Client: The surface for my nanobody to cover is a patch of helices and loops on an interleukin-19-like protein from Bufo.

Target: MRTLFGYPGIVVFWIIRILGSNAIGNQCPVSTDIKEFKRSFEKVKDFLYDKDTITDVTLLKAKVLKHIQPFEQCCFLRNLGNFYVINVFPVLELSPVEQQRVLIHLANSVLSFSKELNKCHTDLRCPCGQQSHTIMKQFKEDYFKISATNAPIKAIGELNILFHWIEKNFLP

Starting nanobody: QVQLQESGGGLVQPGGSLRLSCAASGDVPRIILDGWYRQSPGKQRELVATIFRPIGIIHVYSVKGRFTISRENAKNAWYLQMNSLKPEDTGVYYCHALDRSFTESWGQGTQVTVSS

The predicted pose of the binder on its target:
């Protein structure tokens, strides 16, 4: 049996990759369990919902995300993840110890995901283009217009928009 | 290109204290976070504490209130002050740094043993 001519071996390989691992942009396999990553976010969302008082700004616009070209999606996720690790998580401290512990788990999940995307970028499997740069520039501008106290809360709360987009684009 | 070296581990009785030190050399200005992990016998390596720059400290909840992480920029060093030590804190402690290129650096580890 030859695997190069559309044999079942090739189909099984694709099915195993889709079912058993995540691949960002089909060029960047990640070991991150997206469902577990989302579950970590849901725990944080449970106690951040009441703290987000910003209703007139949306940082992660679904219409903008929808139009990101497939080959730029990895770089966008990489730049966004890096931004959260550098600018968002470090400034947010939650008073109850239990809430801080849940936040730590989410922050570590984002860090792990970002490390995988940064490795793919270094390996030339996460190419960047003008679209991802432009979207990320606008995101940063909008983020820094919000008060320093409210911006991190808003950005973490909007991760539900990101997960919805990830599920539609990378979990067929 | 950041080299890390731990010191300060050892044997201590329950309730005692230790201070771990991590000295960094090389391309230190590129570090965006630094901290400590530990690996207990039979367990996976876990986060103990980290400093996200410029502000923010994250602790594993089981050590909050007993362990304090601090940083001394002039010496390119960070520390883990461990108080009220328990046998469950036994393990190998690793200092850790992440740079702006998301490259990790690890020390070789220092053994901490808490037993009577």
């Amino acid at each position: 049996m030859r695997t190069l001519f559309g044999y079942p071996g090739i189909v099984v390989f694709w099915i195993i990759r889709i079912l058993g691992s995540n691949a960002i942009g089909n060029q960047c396999p990640v070991s991150t369990d997206i469902k577990e990553f989302k579950r970590s976010f849901e725990k944080v969302k449970d106690f951040l919902y009441d703290k987000d008082t910003i209703t007139d700004v949306t940082l992660l616009k679904a219409k903008v995300l929808k139009h990101i070209q497939p080959f730029e999606q990895c770089c966008f996720l990489r730049n966004l993840g890096n931004f959260y690790v550098i600018n968002v998580f470090p400034v947010l401290e939650l008073s109850p110890v239990e809430q801080q512990r849940v936040l730590i788990h989410l922050a570590n999940s984002v860090l792990s995901f970002s490390k995988e995307l940064n490795k793919c970028h270094t390996d030339l499997r996460c190419p960047c283009g003008q679209q991802s740069h432009t979207i990320m520039k606008q995101f940063k501008e909008d983020y820094f217009k919000i008060s320093a106290t409210n911006a991190p809360i808003k950005a973490i709360g909007e991760l539900n928009i990101l997960f919805h987009w990830i599920e539609k684009n990378f979990l067929p | 290109q950041v080299q890390l070296q731990e010191s300060g581990g050892g044997l201590v009785q329950p309730g005692g204290s230790l201070r771990l030190s991590c000295a960094a050399s090389g391309d230190v200005p590129r570090i965006i976070l630094d901290g400590w992990y530990r690996q207990s016998p039979g367990k996976q390596r876990e986060l103990v504490a980290t400093i996200f720059r410029p502000i923010g400290i994250i602790h594993v909840y089981s050590v909050k209130g007993r362990f304090t992480i601090s940083r001394e920029n002039a010496k390119n060093a960070w520390y883990l002050q461990m108080n009220s030590l328990k046998p469950e804190d036994t393990g190998v402690y690793y200092c850790h740094a992440l740079d702006r290129s998301f490259t990790e650096s690890w020390g070789q580890g220092t053994q901490v043993t808490v037993s009577s």

Consultant: Every structure and binding outcome here is a computer prediction, not a measurement. Each round is compared with the parent, the best design so far. Mutations are in the nanobody, and numbering is sequential along each chain.

Client: The starting design has no reliable pose, so I have no contacts for Ile32 in CDR1 or Gly56 in CDR2. What is the effect of Ile32Leu + Gly56Asp on binding?

Consultant: Negative, by prediction. The variant has no reliable pose either, so contacts cannot explain the drop.

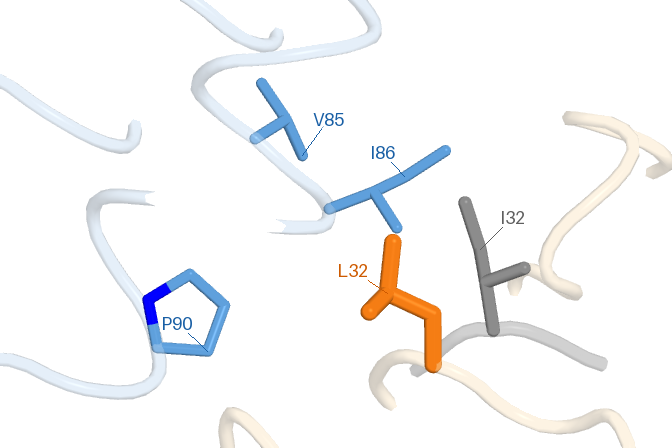
Ile32Leu near target Val85, Ile86 and Pro90, with old side chains gray, new ones orange and target residues blue. Each close-up shows one of several predicted models, with close polar atoms joined by dashes; a bond that most other predictions lack is treated as absent in the text.

Client: Phe52Trp + Pro54Val changes two CDR2 residues, also without established contacts. What does it do to complex formation?

Consultant: It is predicted to favor it strongly, and becomes the parent. A confident pose appears, with Trp52 against target Val85, Phe89, Pro90, Ile104, Ala107 and Leu111, and Val54 against target Pro90 and Val91. Trp52 also hydrogen-bonds to target Asn108. Tryptophan probably suits this greasy patch because it offers both a broad ring and an NH donor, though the two mutations share the credit.

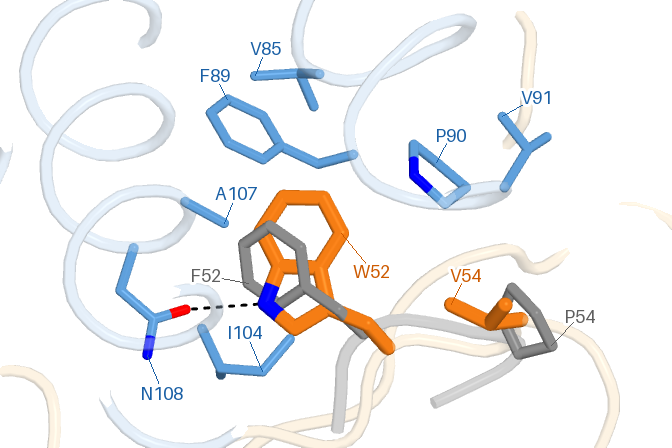
Phe52Trp + Pro54Val among target Phe89, Pro90, Ile104 and Asn108.

Client: Trp52Val + Arg53Met + Val54Met + Glu104Tyr replaces those two, along with Arg53, which grazes target Pro90, and CDR3's Glu104, which salt-bridges target Lys115. Tighter or looser?

Consultant: Much looser, in the model, with no dependable pose. Valine likely cannot fill the tryptophan's space, and tyrosine lacks the charge for the salt bridge.

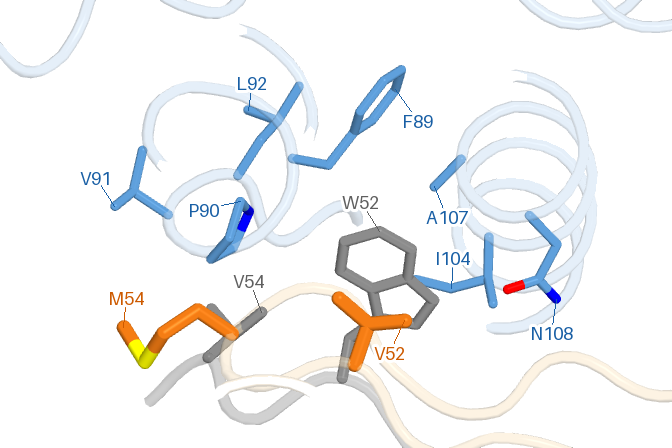
Trp52Val + Val54Met beside target Phe89, Pro90 and Ile104.

Client: Does Trp52Phe + Val54Asn, at the same hydrophobic patch and target Pro90, improve binding, or is it a liability?

Consultant: It is a large predicted liability, and the pose becomes uncertain. Phenylalanine is aromatic, but it is smaller and has no NH to offer target Asn108. Polar asparagine may add to the cost.

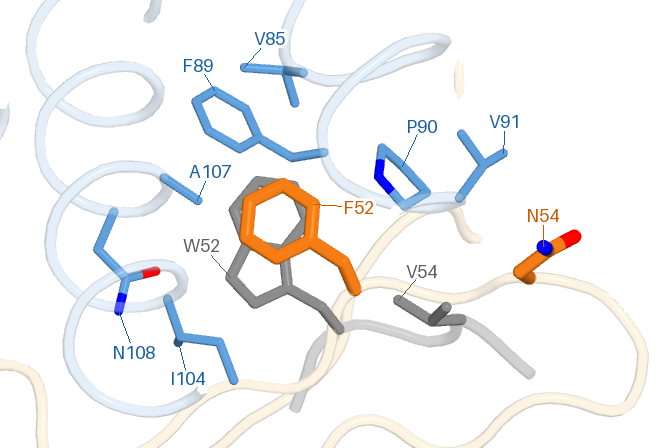
Trp52Phe + Val54Asn near target Phe89, Val91 and Asn108.

Client: In CDR2, Arg53 only brushes target Pro90 and Ile57 has no stable partner. Is binding better or worse after Arg53Glu + Ile57Lys?

Consultant: Much better, as modelled, so both carry forward. Lys57 forms a salt bridge with target Glu93, while Glu53 still only brushes Pro90. The binder's His59 gains a hydrogen bond to Glu93, and its Ile55 gains a backbone hydrogen bond to Pro90 and packing on Val91. The charge pair plausibly secures CDR2 against this target loop, though Glu53 may help too.

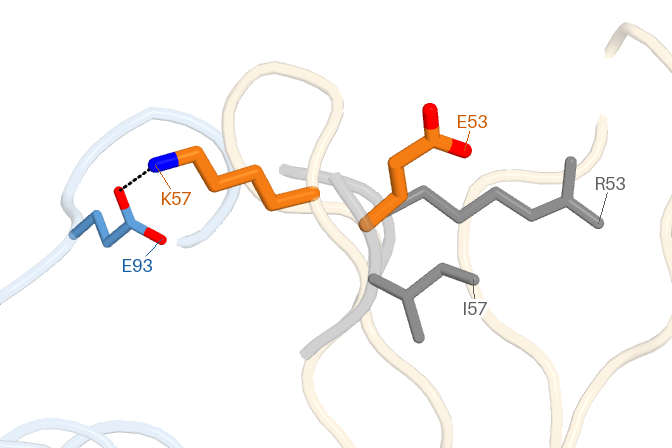
Arg53Glu + Ile57Lys with target Glu93.

Client: Val54 now rests on target Pro90, Leu92 and Glu93, and CDR3's Arg100 skims target Ile86. What is the binding outcome of Val54Lys + Arg100Ile?

Consultant: A large predicted reduction. Lys54 makes a backbone hydrogen bond to target Pro90 and touches Val91 and Glu93, while Ile100 packs on Ile86. But the binder's Leu33 loses target Leu111, and its Leu47 and Thr50 lose target Asn108. The new contacts seem to come at the expense of the helical face.

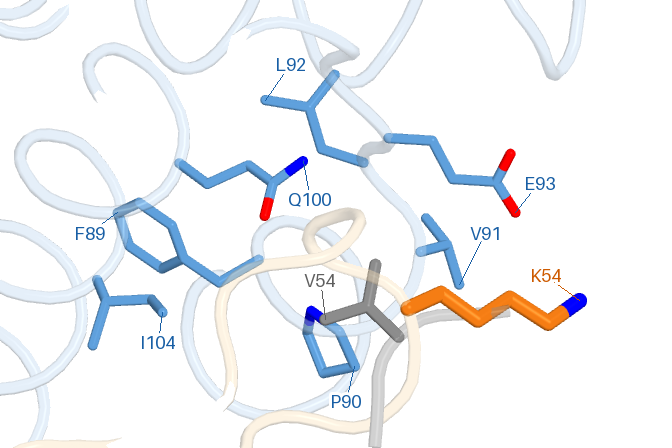
Val54Lys beside target Pro90, Val91 and Glu93.

Client: Val54Phe + His96Ser changes that valine and a CDR3 histidine that lightly touches target Lys115. Its effect, briefly?

Consultant: Strongly negative, by prediction. Phe54 lies on target Pro90 and Val91, and Ser96 has no lasting contact. The binder's Trp52, His59 and Phe102 lose their packing on Phe89, hydrogen bond to Glu93 and packing on Lys115, respectively. A bulky ring at 54 may push its neighbors out of place.

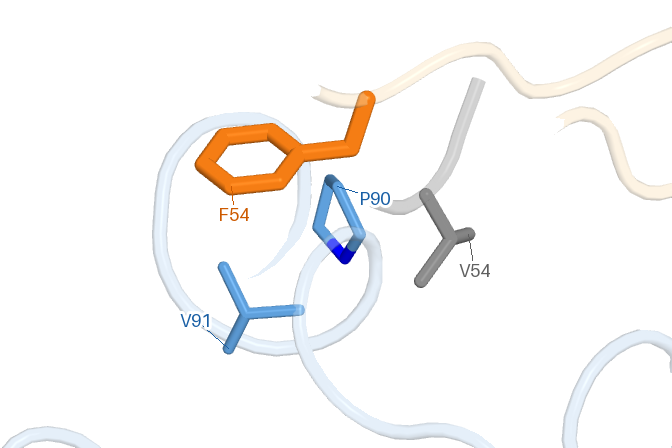
Val54Phe against target Pro90 and Val91.

Client: CDR1's Leu33 packs on target Leu111, and CDR3's Leu98 grazes target Val85, Ile86 and Leu111. What do you expect of the complex with Leu33Gly + Leu98Phe?

Consultant: Its formation is predicted to be heavily disfavored, with no trustworthy pose. Glycine removes a hydrophobic contact and may loosen CDR1, while phenylalanine could crowd the interface.

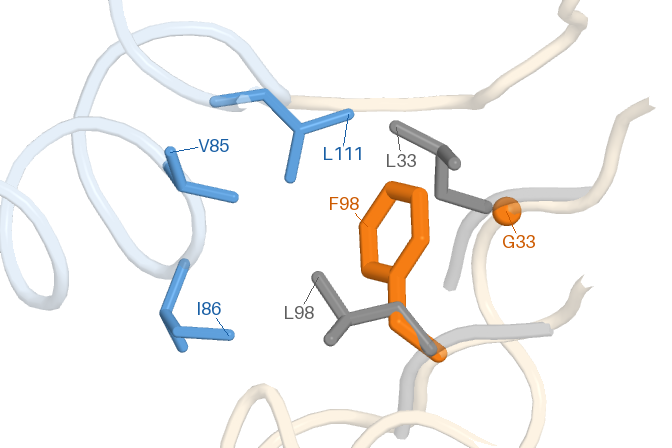
Leu33Gly + Leu98Phe near target Val85, Ile86 and Leu111.

Client: Trp52 still occupies the hydrophobic patch, with Val54 on the target loop. Does Trp52Arg + Val54Ser bind more tightly or more loosely?

Consultant: Far more loosely, the model says, and it cannot place the binder confidently. Arginine is large and donates hydrogen bonds, but burying its charge among nonpolar residues is probably costly.

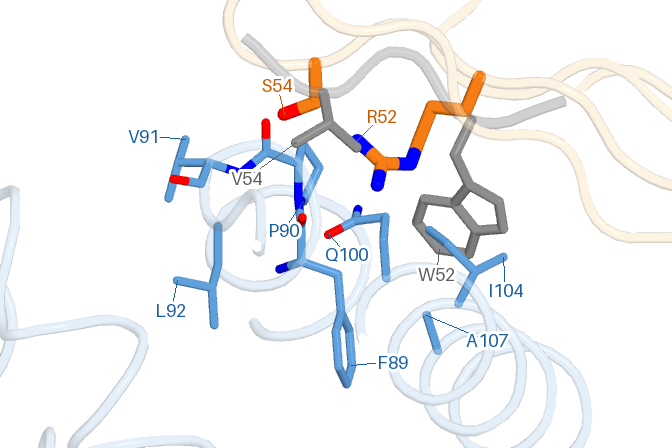
Trp52Arg + Val54Ser near target Phe89, Pro90 and Ile104.

Client: Leu33Gly + Asp99Phe alters the leucine on target Leu111 and a CDR3 aspartate that just reaches target Ile86. Improvement or liability?

Consultant: A serious liability, in the prediction, without a settled pose. Both Leu33Gly variants fare alike, which points to the missing side chain without clearing either phenylalanine.

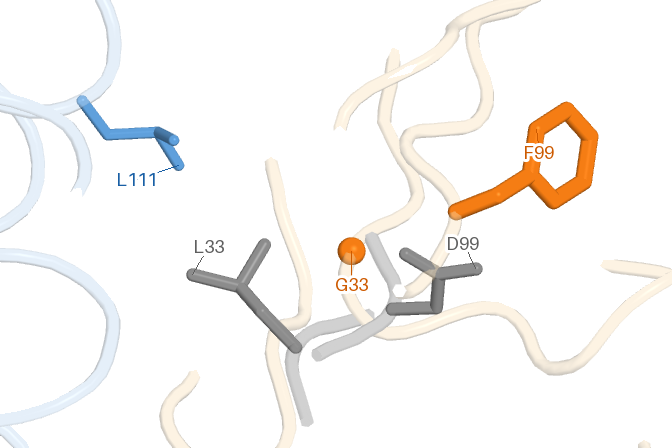
Leu33Gly + Asp99Phe with target Leu111.

Client: Ile32 packs on target Ile86, which Arg100 only skims. Better or worse after Ile32Ser + Arg100Gly?

Consultant: Much worse, by prediction, and no convincing pose remains. Serine likely gives up the nonpolar contact, and glycine may make CDR3 too flexible.

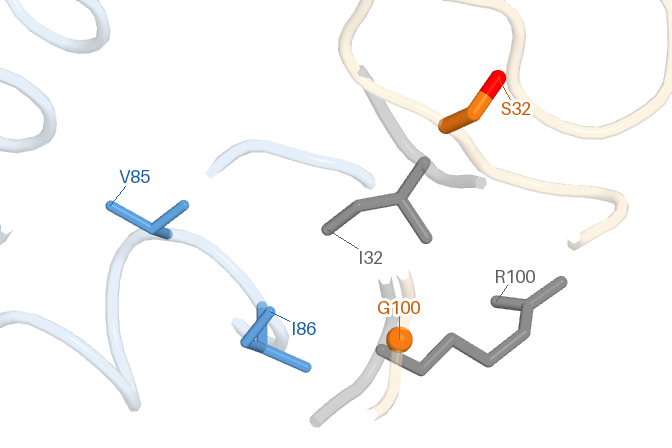
Ile32Ser + Arg100Gly near target Val85 and Ile86.

Client: What is the outcome of Asp34Val + Trp52Phe + Val54Asn + Lys57Ile? CDR1's Asp34 has no stable partner; the others meet the target's hydrophobic patch, Pro90 and Glu93.

Consultant: A steep predicted reduction, with the pose unresolved. This repeats an unfavorable pair and removes the salt bridge, so it says little about Asp34Val.

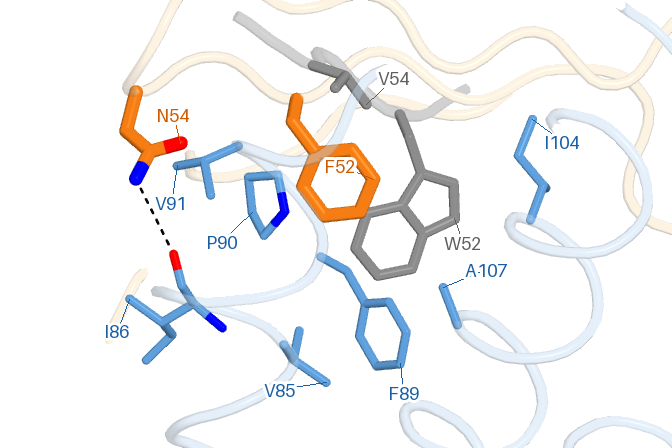
Trp52Phe + Val54Asn beside target Phe89, Pro90 and Ile104.

Client: Consider Pro29Ser + Leu33Ile + Ile55Leu + Ile58Pro. Pro29 in CDR1 and Ile58 in CDR2 make no steady contact, and Leu33 meets target Leu111. Ile55 bonds to the backbone of target Pro90 and packs on Val91 and Glu93. The effect?

Consultant: Positive, as computed, making this the parent. Ile33 keeps target Leu111, and Leu55 keeps the backbone bond and Val91 but not Glu93. Ser29 and Pro58 have no steady partners, while Trp52 adds packing on target Asn108. Such small contact changes hardly explain the gain; loop shape may matter.

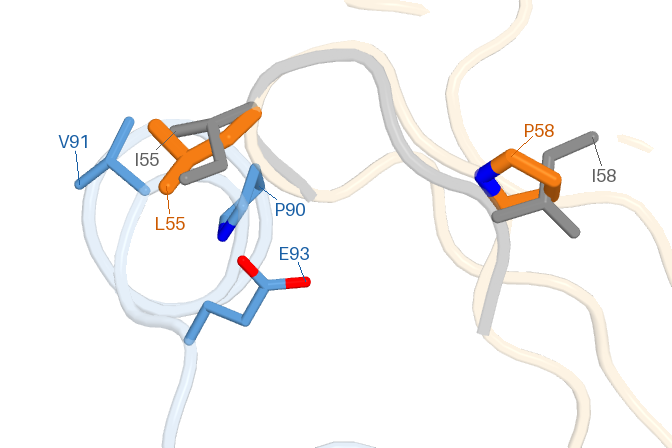
Ile55Leu + Ile58Pro near target Pro90, Val91 and Glu93.

Client: Ile33 sits on target Leu111, and Val54 on target Pro90 and Glu93. How does Ile33Val + Val54Pro affect complex formation?

Consultant: It is predicted to disfavor it. The shorter Val33 scarcely reaches Leu111, and Pro54 retains only Pro90. Despite some new packing elsewhere, Leu55 loses its backbone bond and His59 its bond to target Glu93, perhaps because proline constrains CDR2.

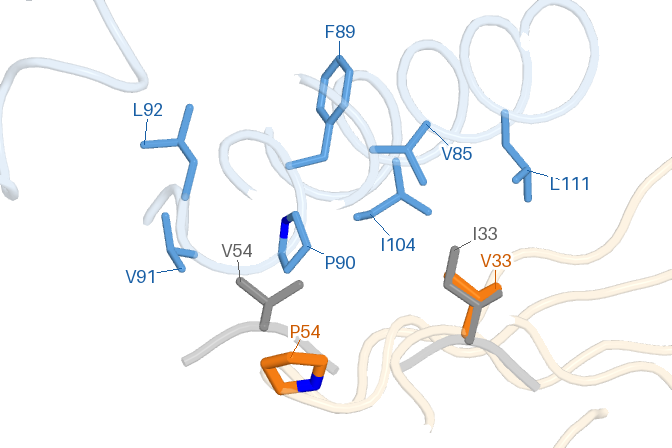
Ile33Val + Val54Pro near target Pro90, Val91 and Leu111.

Client: Ile33Val + Glu104Trp changes the contact with target Leu111 and the salt bridge to target Lys115. Tighter or looser than the parent?

Consultant: Far looser, as modelled. The pose shifts, neither new residue holds a contact, and the binder's Phe102 comes off Lys115. The glutamate's charge probably helps position CDR3, although Val33 may share the blame.

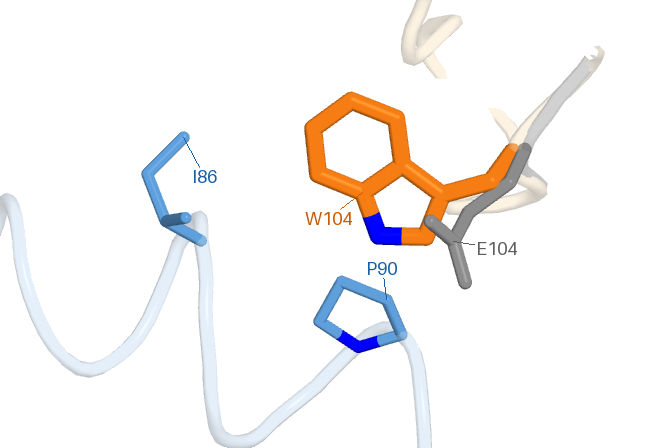
Ile33Val + Glu104Trp, showing the Glu104Trp site with target Ile86 and Pro90.

Client: Val54 and Lys57 both meet target Glu93, by packing and a salt bridge respectively. Is Val54Glu + Lys57Tyr a help or a liability?

Consultant: A major predicted liability. Glu54 touches target Pro90 and Tyr57 packs on target Gln100 and Ile104, but the salt bridge is gone. Trp52 gains Pro90 yet loses packing on target Ile104, Asn108 and Leu111. Putting an acid near Glu93 while removing its positive partner plausibly displaces the loop.

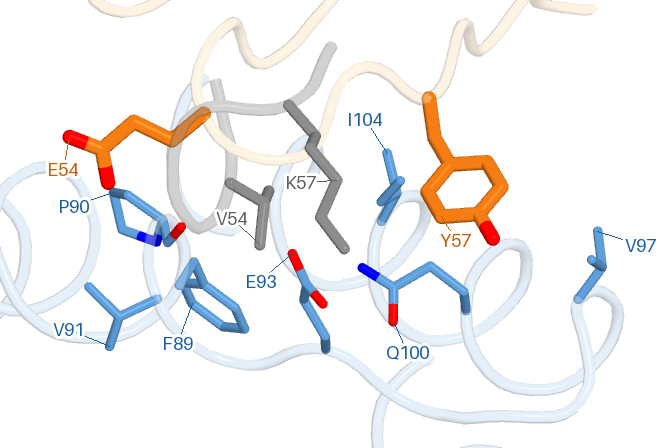
Val54Glu + Lys57Tyr near target Pro90, Glu93, Gln100 and Ile104.

Client: Better or worse after Thr50Leu + Leu55Phe + Arg100Leu + Phe102Tyr? CDR2's Thr50 hydrogen-bonds to target Asn108, Leu55 holds target Pro90 and Val91, and Arg100 skims target Ile86. CDR3's Phe102 nestles among target Asn82, Val85, Ile86, Leu111, Ser114, Lys115 and Asn118.

Consultant: Much worse, the model predicts, with no reliable pose. Leucine's side chain cannot replace threonine's hydrogen bond, and tyrosine's hydroxyl may not fit the pocket, but the four effects cannot be separated.

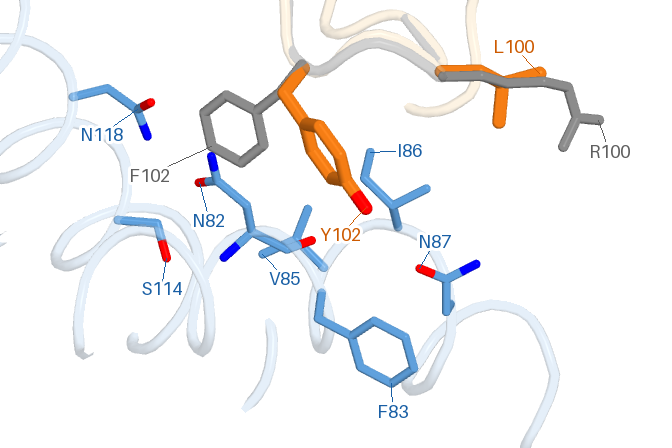
Arg100Leu + Phe102Tyr near target Asn82, Ile86, Ser114 and Asn118.

Client: Leu98 packs on target Leu111, beside Phe102 in that pocket. What is the binding outcome of Leu98Pro + Phe102Asn?

Consultant: A large predicted reduction, and the pose is lost. Small, polar asparagine probably leaves the pocket underfilled, and proline may distort CDR3.

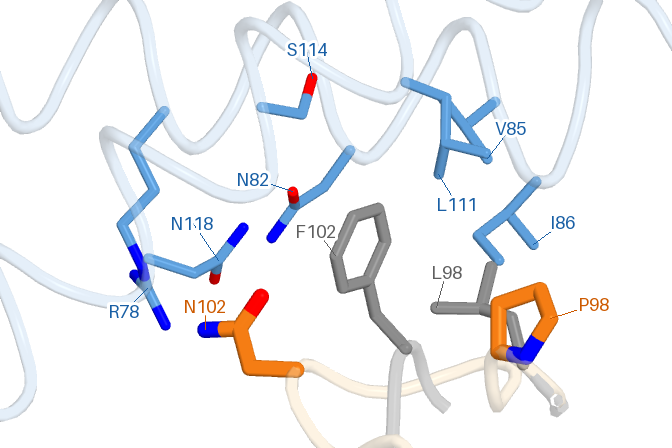
Leu98Pro + Phe102Asn near target Val85, Ile86, Leu111 and Ser114.

Client: Which design is best overall?

Consultant: The one carrying Pro29Ser + Leu33Ile + Phe52Trp + Arg53Glu + Pro54Val + Ile55Leu + Ile57Lys + Ile58Pro. It has a confident modelled interface and is predicted to bind far better than the start.

Its sequence: QVQLQESGGGLVQPGGSLRLSCAASGDVSRIIIDGWYRQSPGKQRELVATIWEVLGKPHVYSVKGRFTISRENAKNAWYLQMNSLKPEDTGVYYCHALDRSFTESWGQGTQVTVSS

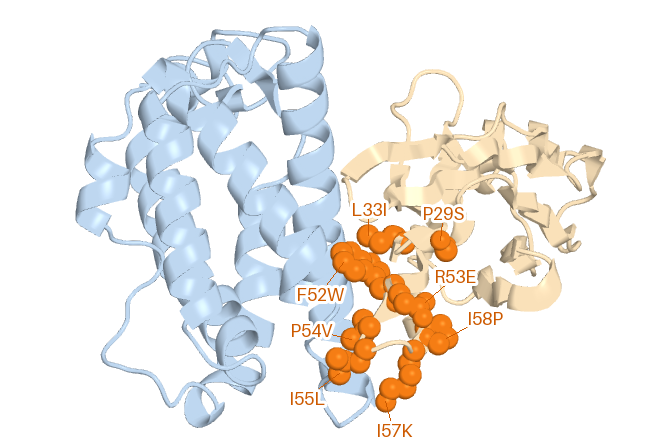
The final complex, with the target pale blue, the binder pale orange and side chains that differ from the start as orange spheres.

Client: What does this target want from a binder?

Consultant: Since every round combines mutations, individual preferences are inferences. The predictions favor two aromatic anchors: Trp52 on the hydrophobic patch beside target Asn108, and Phe102 between the helices bearing target Val85 and Ser114. Aliphatic residues at binder positions 32, 33 and 98 cover target Ile86 and Leu111, while Val54 and Leu55 follow the target's Pro90 loop.

Around that core, they favor complementary charges, with Lys57 facing target Glu93 and Glu104 facing target Lys115. The binder's Thr50, His59, Tyr37 and Tyr61 add hydrogen bonds to target Asn108, Glu93, Lys115 and His105, respectively.

They argue against replacing either anchor, shortening the side chain at 33, putting bulky, polar or proline residues at 54, and trading either salt bridge for an aromatic ring.